The binder covered a largely acidic surface on excinuclease ABC subunit C from Rhodohalobacter, a bacterial DNA repair protein. The patch took in a strand, the residues just beyond it, the N-terminus and a carboxylate-rich stretch near the C-terminus. All structures and binding effects described here were computed rather than measured, and they may be mistaken.

Target sequence, possibly a single domain: MKYYLYILQSKVKETYYVGMSNDPDRRLHFHNTDNRKAHTSRYRPWKIAYSHPLESKKEAIAAESKVKSWKSKKMIRLLIEDVINIEDYL

Starting antibody Fv: VH: QVQLVESGGGLVQPGRSLRLSCAASGFEFDDSAMHWVRQVPGKGLEWVSGISRSGSYTVYADFVKGRFTIARDNAKNSLFLQMNSLRAEDTALYYCAKAPGPPPGGGDYSAVWGQGTTVTVSS VL: AIQMTQSPSSLSASVGDRVTITCRTSQTVRRILNWYQQKPGKAPKLLIYDANSLQSGVPSRFSGSGYGTDFTLTISSLQPEDFATYFCQQKVRRYLAFGQGTKVEIK

Predicted structure:
């Protein structure tokens, strides 16, 4: 089973959601349709801007944590634009 | 339907220039990095250049760096390759291509290739 | 830049044979390796993405495996329509690299 680091980008404002999943499409649907997380619903619709396969759930969790730790839209843009590779940071 | 259509190929003399174009349809063009790949008939595929989805980041194979410029116009769903100082060894079929992408909500996961446009550099 | 070496460069096999093509990369990129089939006069067609994921519409006799620097495309039972050249392809950042190709001839 493949696990992915994924990043959602809002279609209405430059803001990102970082997650991990074995099914990023299901998570995209959830974030576009589910209830009342004010931040998430405020910036709908979302699209998948980035996805990177990883070998295990543990590795995907580590990748998610690493990206969140940057607290940086610039670093996220560099991932999305394929300038940097997440595997170099794990 | 998902499609890439190349144009602008032709016969040119060495040292001259050509501009290749690629029209994209049927997928979210501005969500994909794009590439030019060339092939001499009966030979292997040779990557030429790539451009990020926004157009802000470009990369070139060593053999073409300094002579070719890749660009995109996301408003027009178009990819371009400006080829200057052409040499006989640049003779090939040039493909516009999208490599496989992030997990699909549709066609973005698939690879997309055009049929190619032929560039012939000869005296 | 990533160097990619395919082997063999060509092979002949009979219908029904198991065929194995290998691709070795100069850098480990784990599972980010794709396989393409190209028939004469046609654009390349994606068979396998991310080392071992079968593209939609591709027959199940095609499979991929590998991790790190060594990757394999397998055709479990070769069919007449599998005459083609096969390429491995790797994406690192915005850069693509292709193997030299393996020409498969049906005998």
């Amino acid at each position: 089973m493949k696990y992915y680091l994924y990043i959602l980008q809002s279609k209405v404002k430059e803001t990102y959601y970082v997650g991990m999943s074995n099914d990023p499409d299901r998570r995209l649907h959830f974030h576009n349709t589910d209830n009342r997380k004010a931040h998430t619903s405020r910036y709908r619709p979302w699209k998948i801007a980035y996805s990177h396969p990883l070998e295990s759930k543990k590795e995907a969790i580590a990748a998610e944590s690493k990206v969140k730790s940057w607290k940086s839209k610039k670093m996220i843009r560099l991932l999305i634009e394929d300038v940097i590779n997440i595997e170099d940071y794990l | 339907q998902v499609q890439l259509v190349e144009s602008g190929g032709g016969l040119v003399q060495p040292g001259r220039s050509l501009r290749l174009s690629c029209a994209a349809s049927g997928f979210e063009f501005d969500d994909s990095a794009m590439h030019w790949v060339r092939q001499v008939p009966g030979k292997g595929l040779e990557w030429v250049s790539g451009i990020s989805r926004s157009g802000s980041y470009t990369v070139y194979a060593d053999f073409v760096k300094g002579r070719f410029t890749i660009a995109r116009d996301n408003a027009k769903n178009s990819l371009f390759l400006q080829m200057n100082s052409l040499r006989a060894e640049d003779t090939a079929l040039y493909y516009c291509a999208k490599a496989p992408g992030p997990p699909p909500g549709g066609g973005d996961y698939s690879a997309v290739w055009g049929q190619g446009t032929t560039v012939t550099v000869s005296s | 830049a990533i160097q990619m070496t395919q082997s063999p460069s060509s092979l002949s096999a009979s219908v029904g044979d198991r065929v194995t093509i290998t691709c070795r990369t100069s850098q480990t990129v784990r599972r980010i390796l794709n396989w393409y089939q190209q028939k004469p006069g046609k654009a390349p067609k994606l068979l396998i993405y991310d080392a071992n994921s079968l593209q939609s519409g591709v027959p199940s006799r095609f499979s991929g495996s590998g991790y790190g620097t060594d990757f394999t495309l397998t055709i479990s039972s070769l069919q007449p329509e599998d005459f083609a050249t096969y390429f491995c392809q790797q994406k690192v950042r915005r850069y693509l690299a292709f193997g030299q190709g393996t020409k498969v001839e049906i005998k």

Numbering runs sequentially along each chain and follows no antibody scheme. Binder residues are marked HC (heavy chain) or LC (light chain), and unmarked residues belong to the target. Each step modified the best design so far, the incumbent, and was compared with it.

## Step 1: LC R30L

LC R30, in CDR-L1, formed salt bridges with target E59 and E87 and packed against E87. With leucine there, predicted binding moved downward, and the starting design stayed. Leucine still touched E87 but could form neither bridge, which probably explains the loss. LC R31 picked up a bridge to E87, while LC Y67 lost contact with E55.

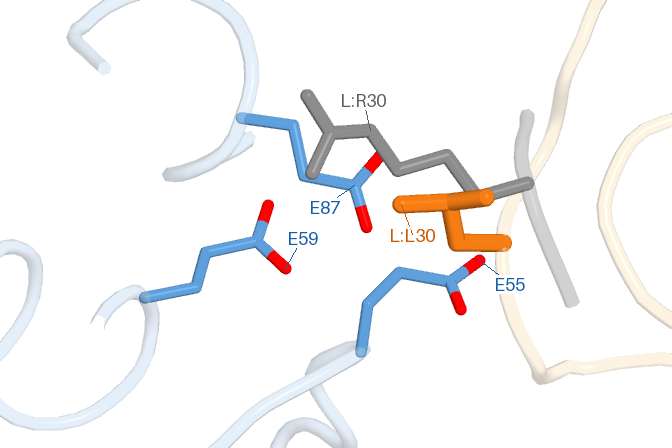
LC R30L near E55, E59 and E87, with the old side chain gray, the new one orange and target residues blue. The close-ups each come from a single predicted structure, whose polar contacts are dashed; the text counts only contacts that most of the models share.

## Step 2: HC S54D

HC S54, in CDR-H2, hydrogen-bonded to target E81. Changing it to aspartate yielded a looser predicted binder, which was set aside. The variant could not be placed reliably on the target, but repulsion between the new carboxylate and E81 was a plausible cause.

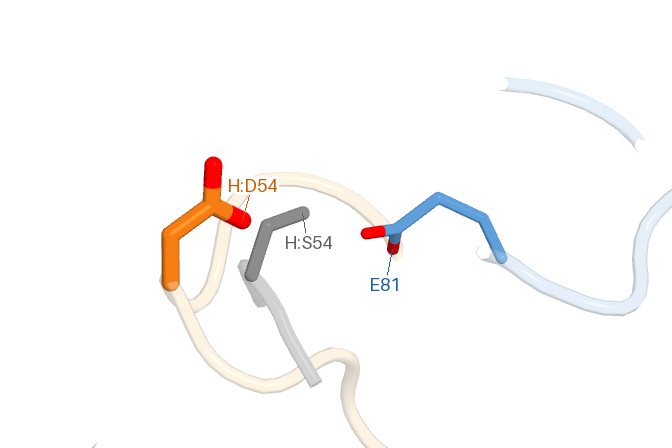
HC S54D near E81, with the variant overlaid on the earlier pose.

## Step 3: HC P103N and HC P104R

In CDR-H3, HC P103 rested against target Y4 and S51, while HC P104 only grazed D25. Together the replacements neither helped nor hurt predicted binding and were not kept. HC N103 made a backbone-to-backbone hydrogen bond with S51, which HC R104 merely brushed. Unlike proline, asparagine has a backbone NH to donate, and the new bond may have offset the lost packing.

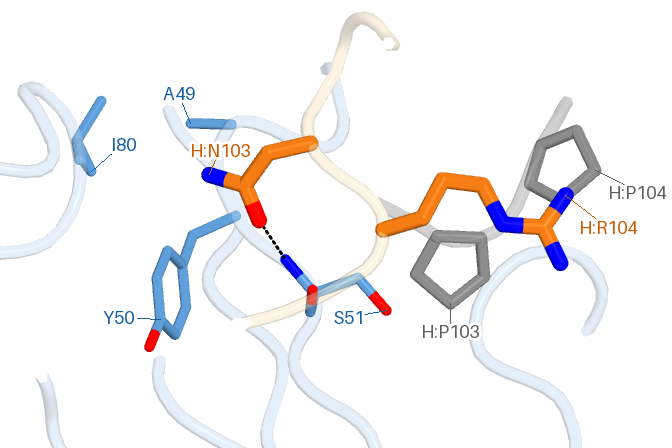
HC P103N and HC P104R near A49, Y50, S51 and I80, with the old binder overlaid on the new pose.

## Step 4: HC Y109F and LC R93N

HC Y109, in CDR-H3, had no persistent target contact. LC R93, in CDR-L3, packed against V83, hydrogen-bonded to its backbone and formed a salt bridge with D88. The variant was expected to bind about as before, and the incumbent stayed. HC F109 also lacked steady contacts, and LC N93 only skimmed D82 through N85. The contacts did not explain why losing the arginine's interactions cost so little.

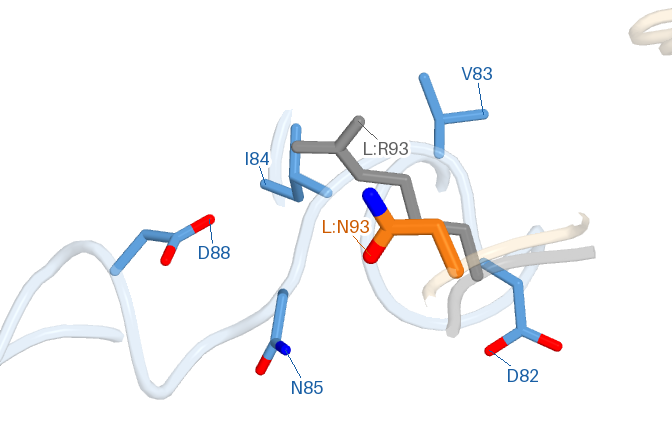
LC R93N near D82, V83, I84, N85 and D88.

## Step 5: HC R53L

HC R53, in CDR-H2, hydrogen-bonded to the backbone of target A49 and I80 and packed against I80. The leucine variant was predicted to associate about as readily as the incumbent and was not adopted. It lay against I80 and E81, so nonpolar contact may have compensated for the missing hydrogen bonds.

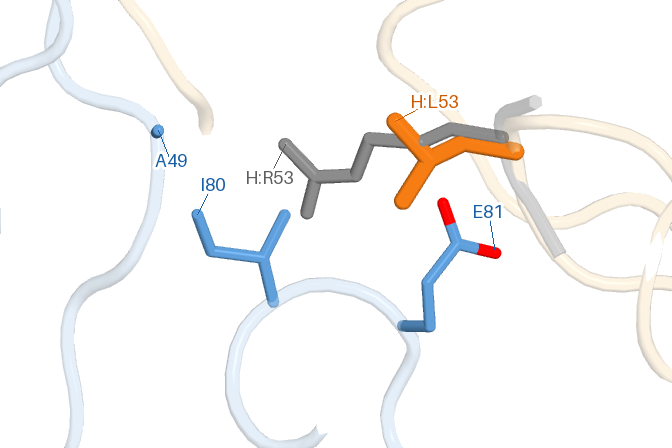
HC R53L near A49, I80 and E81.

## Step 6: LC R30L and LC I32P

LC R30 bridged target E59 and E87, while its CDR-L1 neighbor LC I32 lightly touched H52 and E87. With both replacements, modelled engagement was far worse than for the incumbent, and the pair was dropped. No dependable pose emerged. Since LC R30L alone had cost less, the proline probably added harm, perhaps by distorting the loop.

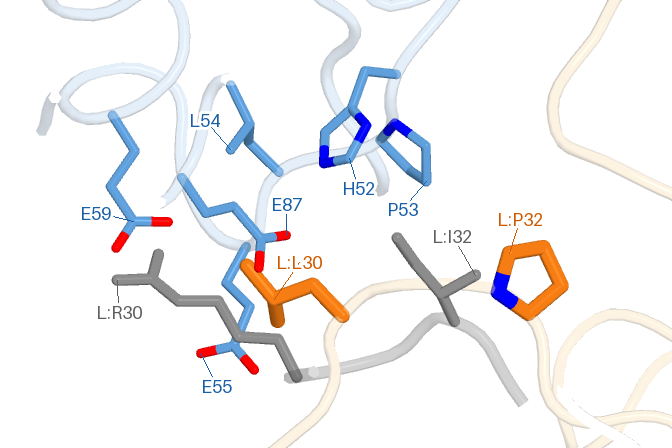
LC R30L and LC I32P near H52, P53, L54, E55, E59 and E87.

## Step 7: HC S54N and LC R94G

HC S54 hydrogen-bonded to target E81, and LC R94, in CDR-L3, packed against D82. Predicted binding declined, and neither replacement was kept. HC N54 preserved the bond and packed against E81, to which HC R53 gained a backbone hydrogen bond, although HC Y57 lost its E81 contact. LC G94 scarcely reached D82. Removing an arginine beside an acidic residue may have hurt, but the two effects were not separated.

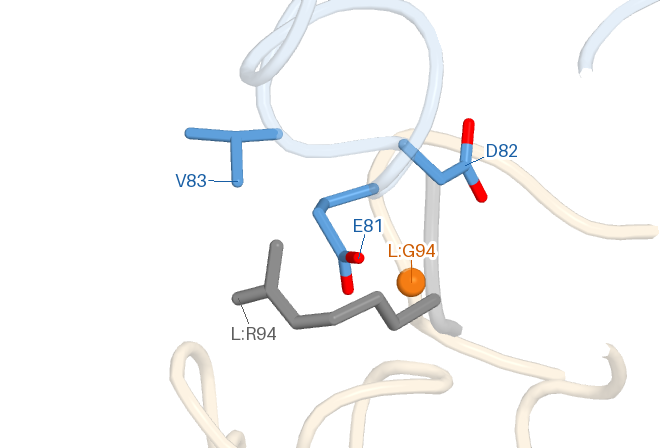
LC R94G near E81, D82 and V83.

## Step 8: HC R53Q

HC R53 packed against target I80 and hydrogen-bonded to the backbone there and at A49. Glutamine yielded a tighter predicted binder, which became the incumbent. HC Q53 retained only the bond to I80, while HC P102 gained packing against I48. Given the neutral result with leucine, this site may have suited a side chain shorter than arginine that could still bond to the backbone.

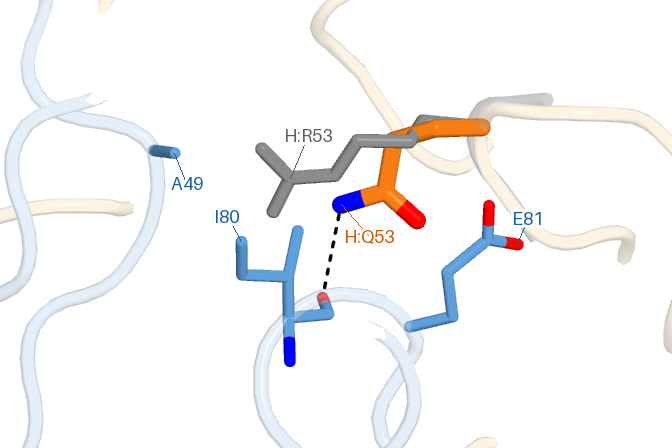
HC R53Q near A49, I80 and E81.

## Step 9: HC A33I and LC R31M

HC A33, in CDR-H1, made no lasting target contact, and LC R31, in CDR-L1, formed a salt bridge with E55. The pair helped predicted binding and was carried forward. HC I33 reached D82, and LC M31 settled against K2 and P53. LC R94 gained contact with V83, while HC P103 lost Y4. Added packing apparently outweighed the salt bridge, though neither replacement could be credited alone.

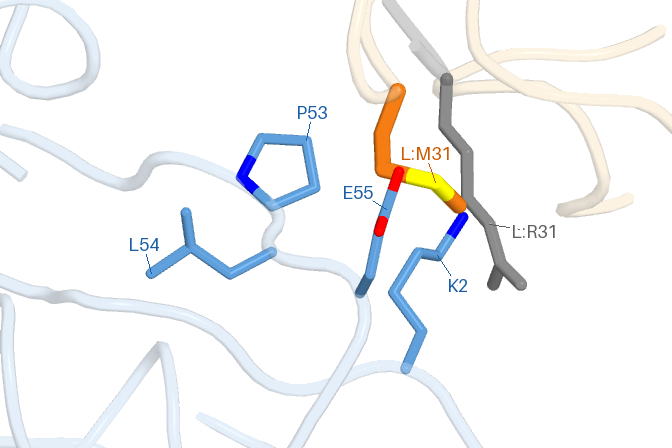
LC R31M near K2, P53, L54 and E55.

## Step 10: HC S52H and HC G106E

HC S52, in CDR-H2, hydrogen-bonded to and packed against target E81, whereas HC G106, in CDR-H3, was at most in glancing contact with D25. The variant was expected to bind far less avidly and was discarded. Its pose was uncertain. Histidine may have crowded E81, or glutamate may have been repelled by D25 or strained a loop that needed glycine.

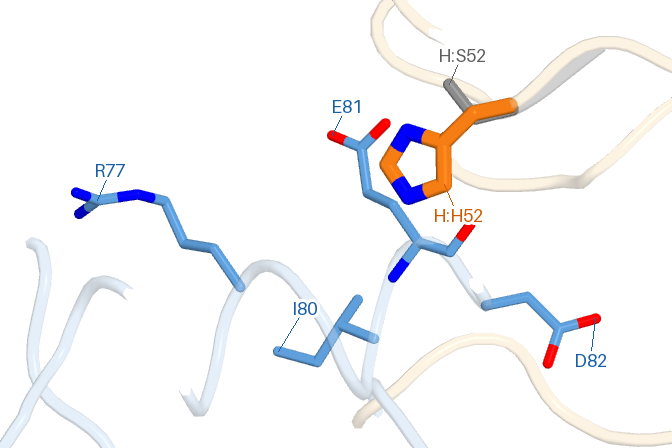
HC S52H near R77, I80, E81 and D82, with the variant overlaid on the earlier pose.

## Step 11: HC S52A and HC G107Y

HC S52 lay against target E81 and hydrogen-bonded to it, and HC G107, in CDR-H3, just grazed D25. Predicted association roughly matched that of the incumbent, which was retained. HC A52 still packed against E81, and HC Y107 found no stable partner. The serine hydroxyl therefore seemed dispensable, at least with another small residue in its place.

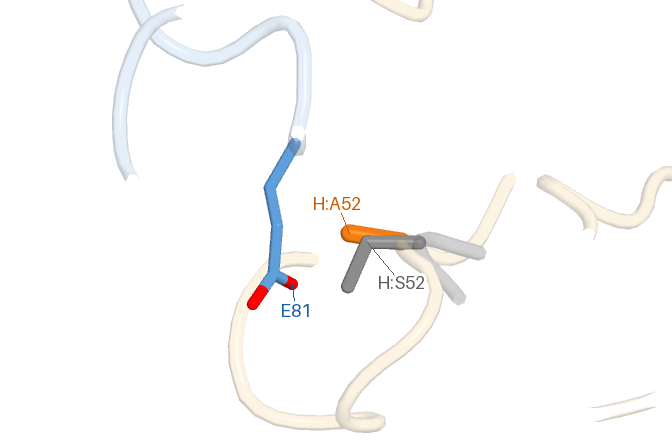
HC S52A near E81.

## Step 12: HC S56L and LC V92Y

Neither HC S56, in CDR-H2, nor LC V92, in CDR-L3, contacted the target consistently. With both replaced, the target was predicted to be engaged better, and this variant became the incumbent. HC L56 still made no steady contact, but LC Y92 packed against N85 and hydrogen-bonded to D88. The long, hydroxyl-tipped tyrosine was the likelier contributor, although it was never tested alone.

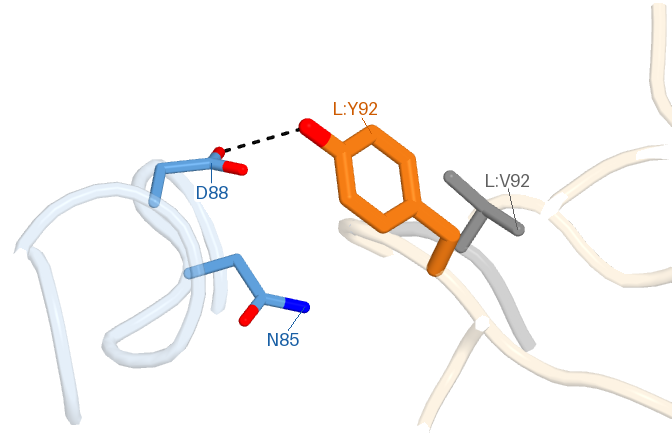
LC V92Y near N85 and D88.

## Step 13: HC Y57E and HC G106F

HC Y57, in CDR-H2, lay against target E81 and V83, and HC G106 had only marginal contact with D25. Computed binding fell sharply, and the pair was rejected. No reliable pose was obtained. Trading an aromatic ring for a carboxylate beside E81 was plausibly costly, but so was losing the glycine, which had also been replaced in step 10.

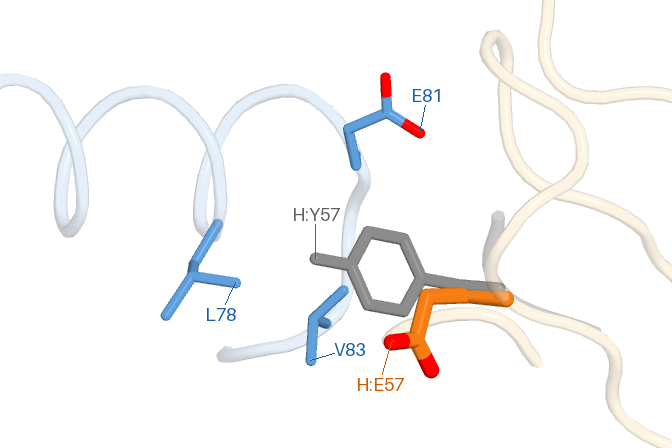
HC Y57E near L78, E81 and V83, with the variant overlaid on the earlier pose.

## Step 14: HC I33Y and HC P103N

HC I33 packed against target D82, and HC P103 against S51. The replacements yielded a binder predicted to be about equivalent to the incumbent, which stayed. HC Y33 kept the D82 contact, and HC N103 now touched and hydrogen-bonded to D25. However, LC Y92 lost N85, and LC R94 lost hydrogen bonds to the backbone of E81 and D82. Gains and losses may have cancelled.

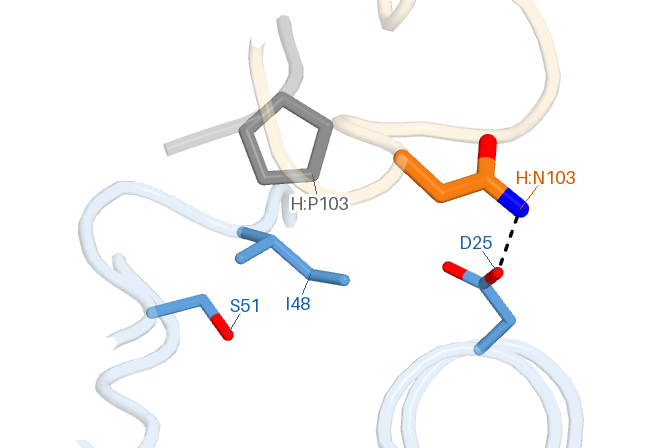
HC P103N near D25, I48 and S51.

## Step 15: LC R30G

LC R30 still paired with target E59 and E87 and packed against the latter. Glycine hurt predicted binding severely and was not kept. It made only faint contact with E87. Leucine had preserved packing at this site, whereas glycine gave up both packing and charge, which may explain the steeper loss, although the two were tested on different incumbents.

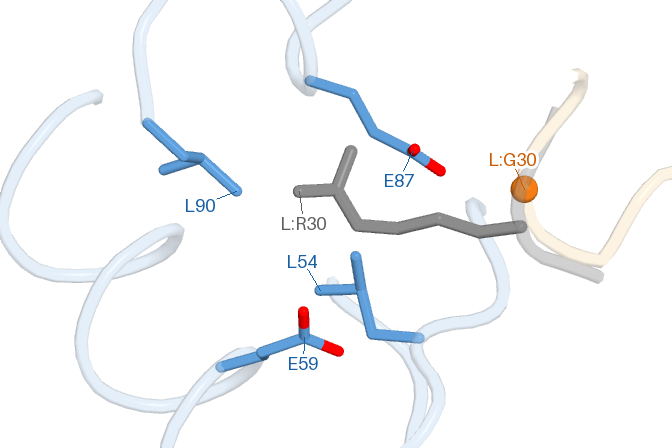
LC R30G near L54, E59, E87 and L90.

## Step 16: HC S52L and LC D50I

HC S52 touched and hydrogen-bonded to target E81. LC D50, in CDR-L2, made a backbone hydrogen bond with K2 and packed against P53. The variant was expected to bind much less avidly, and the incumbent stood. The pose could not be established. Leucine may have been too bulky beside E81, as suspected for histidine, or removing an acidic side chain near K2 may have been responsible.

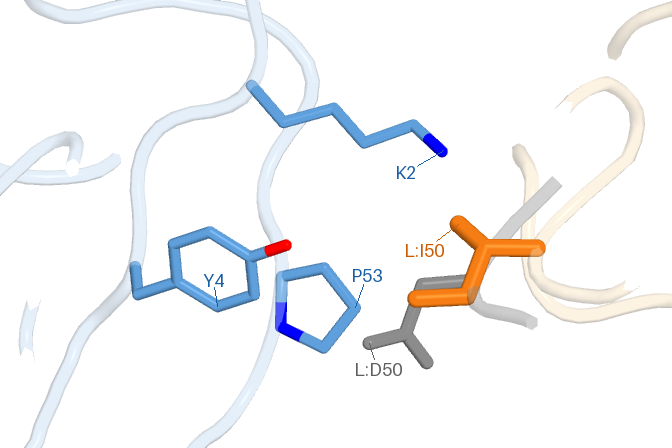
LC D50I near K2, Y4 and P53.

## The final design and the target's preferences

The best design came from step 12 and carried HC A33I, HC R53Q, HC S56L, LC R31M and LC V92Y. It was predicted to bind far better than the starting Fv, with a confidently modelled interface.

Final sequence: VH: QVQLVESGGGLVQPGRSLRLSCAASGFEFDDSIMHWVRQVPGKGLEWVSGISQSGLYTVYADFVKGRFTIARDNAKNSLFLQMNSLRAEDTALYYCAKAPGPPPGGGDYSAVWGQGTTVTVSS VL: AIQMTQSPSSLSASVGDRVTITCRTSQTVRMILNWYQQKPGKAPKLLIYDANSLQSGVPSRFSGSGYGTDFTLTISSLQPEDFATYFCQQKYRRYLAFGQGTKVEIK

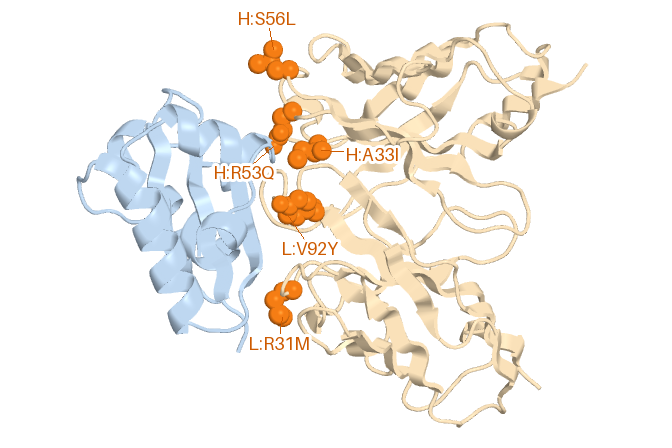
The final complex, with the target pale blue, the binder pale orange and side chains that differ from the start as orange spheres.

The predictions most clearly favored arginine at LC 30, between target E59 and E87. Around I80, E81 and V83 they favored uncharged CDR-H2 residues: a small one at HC 52, glutamine at HC 53, serine at HC 54 and probably tyrosine at HC 57. Added packing accompanied the paired gains, with isoleucine at HC 33 against D82, methionine at LC 31 against K2 and P53, and tyrosine at LC 92 reaching N85 and D88. Salt bridges from HC D31 to K47 and LC K91 to D82 persisted but went untested, while those made by LC R31 and LC R93 appeared expendable.

The predictions disfavored removing the arginine at LC 30, placing a carboxylate beside E81 and, probably, introducing proline at LC 32. With less certainty, because these changes came only in pairs, they also argued against bulk at HC 52 and against replacing HC G106, LC D50 or LC R94.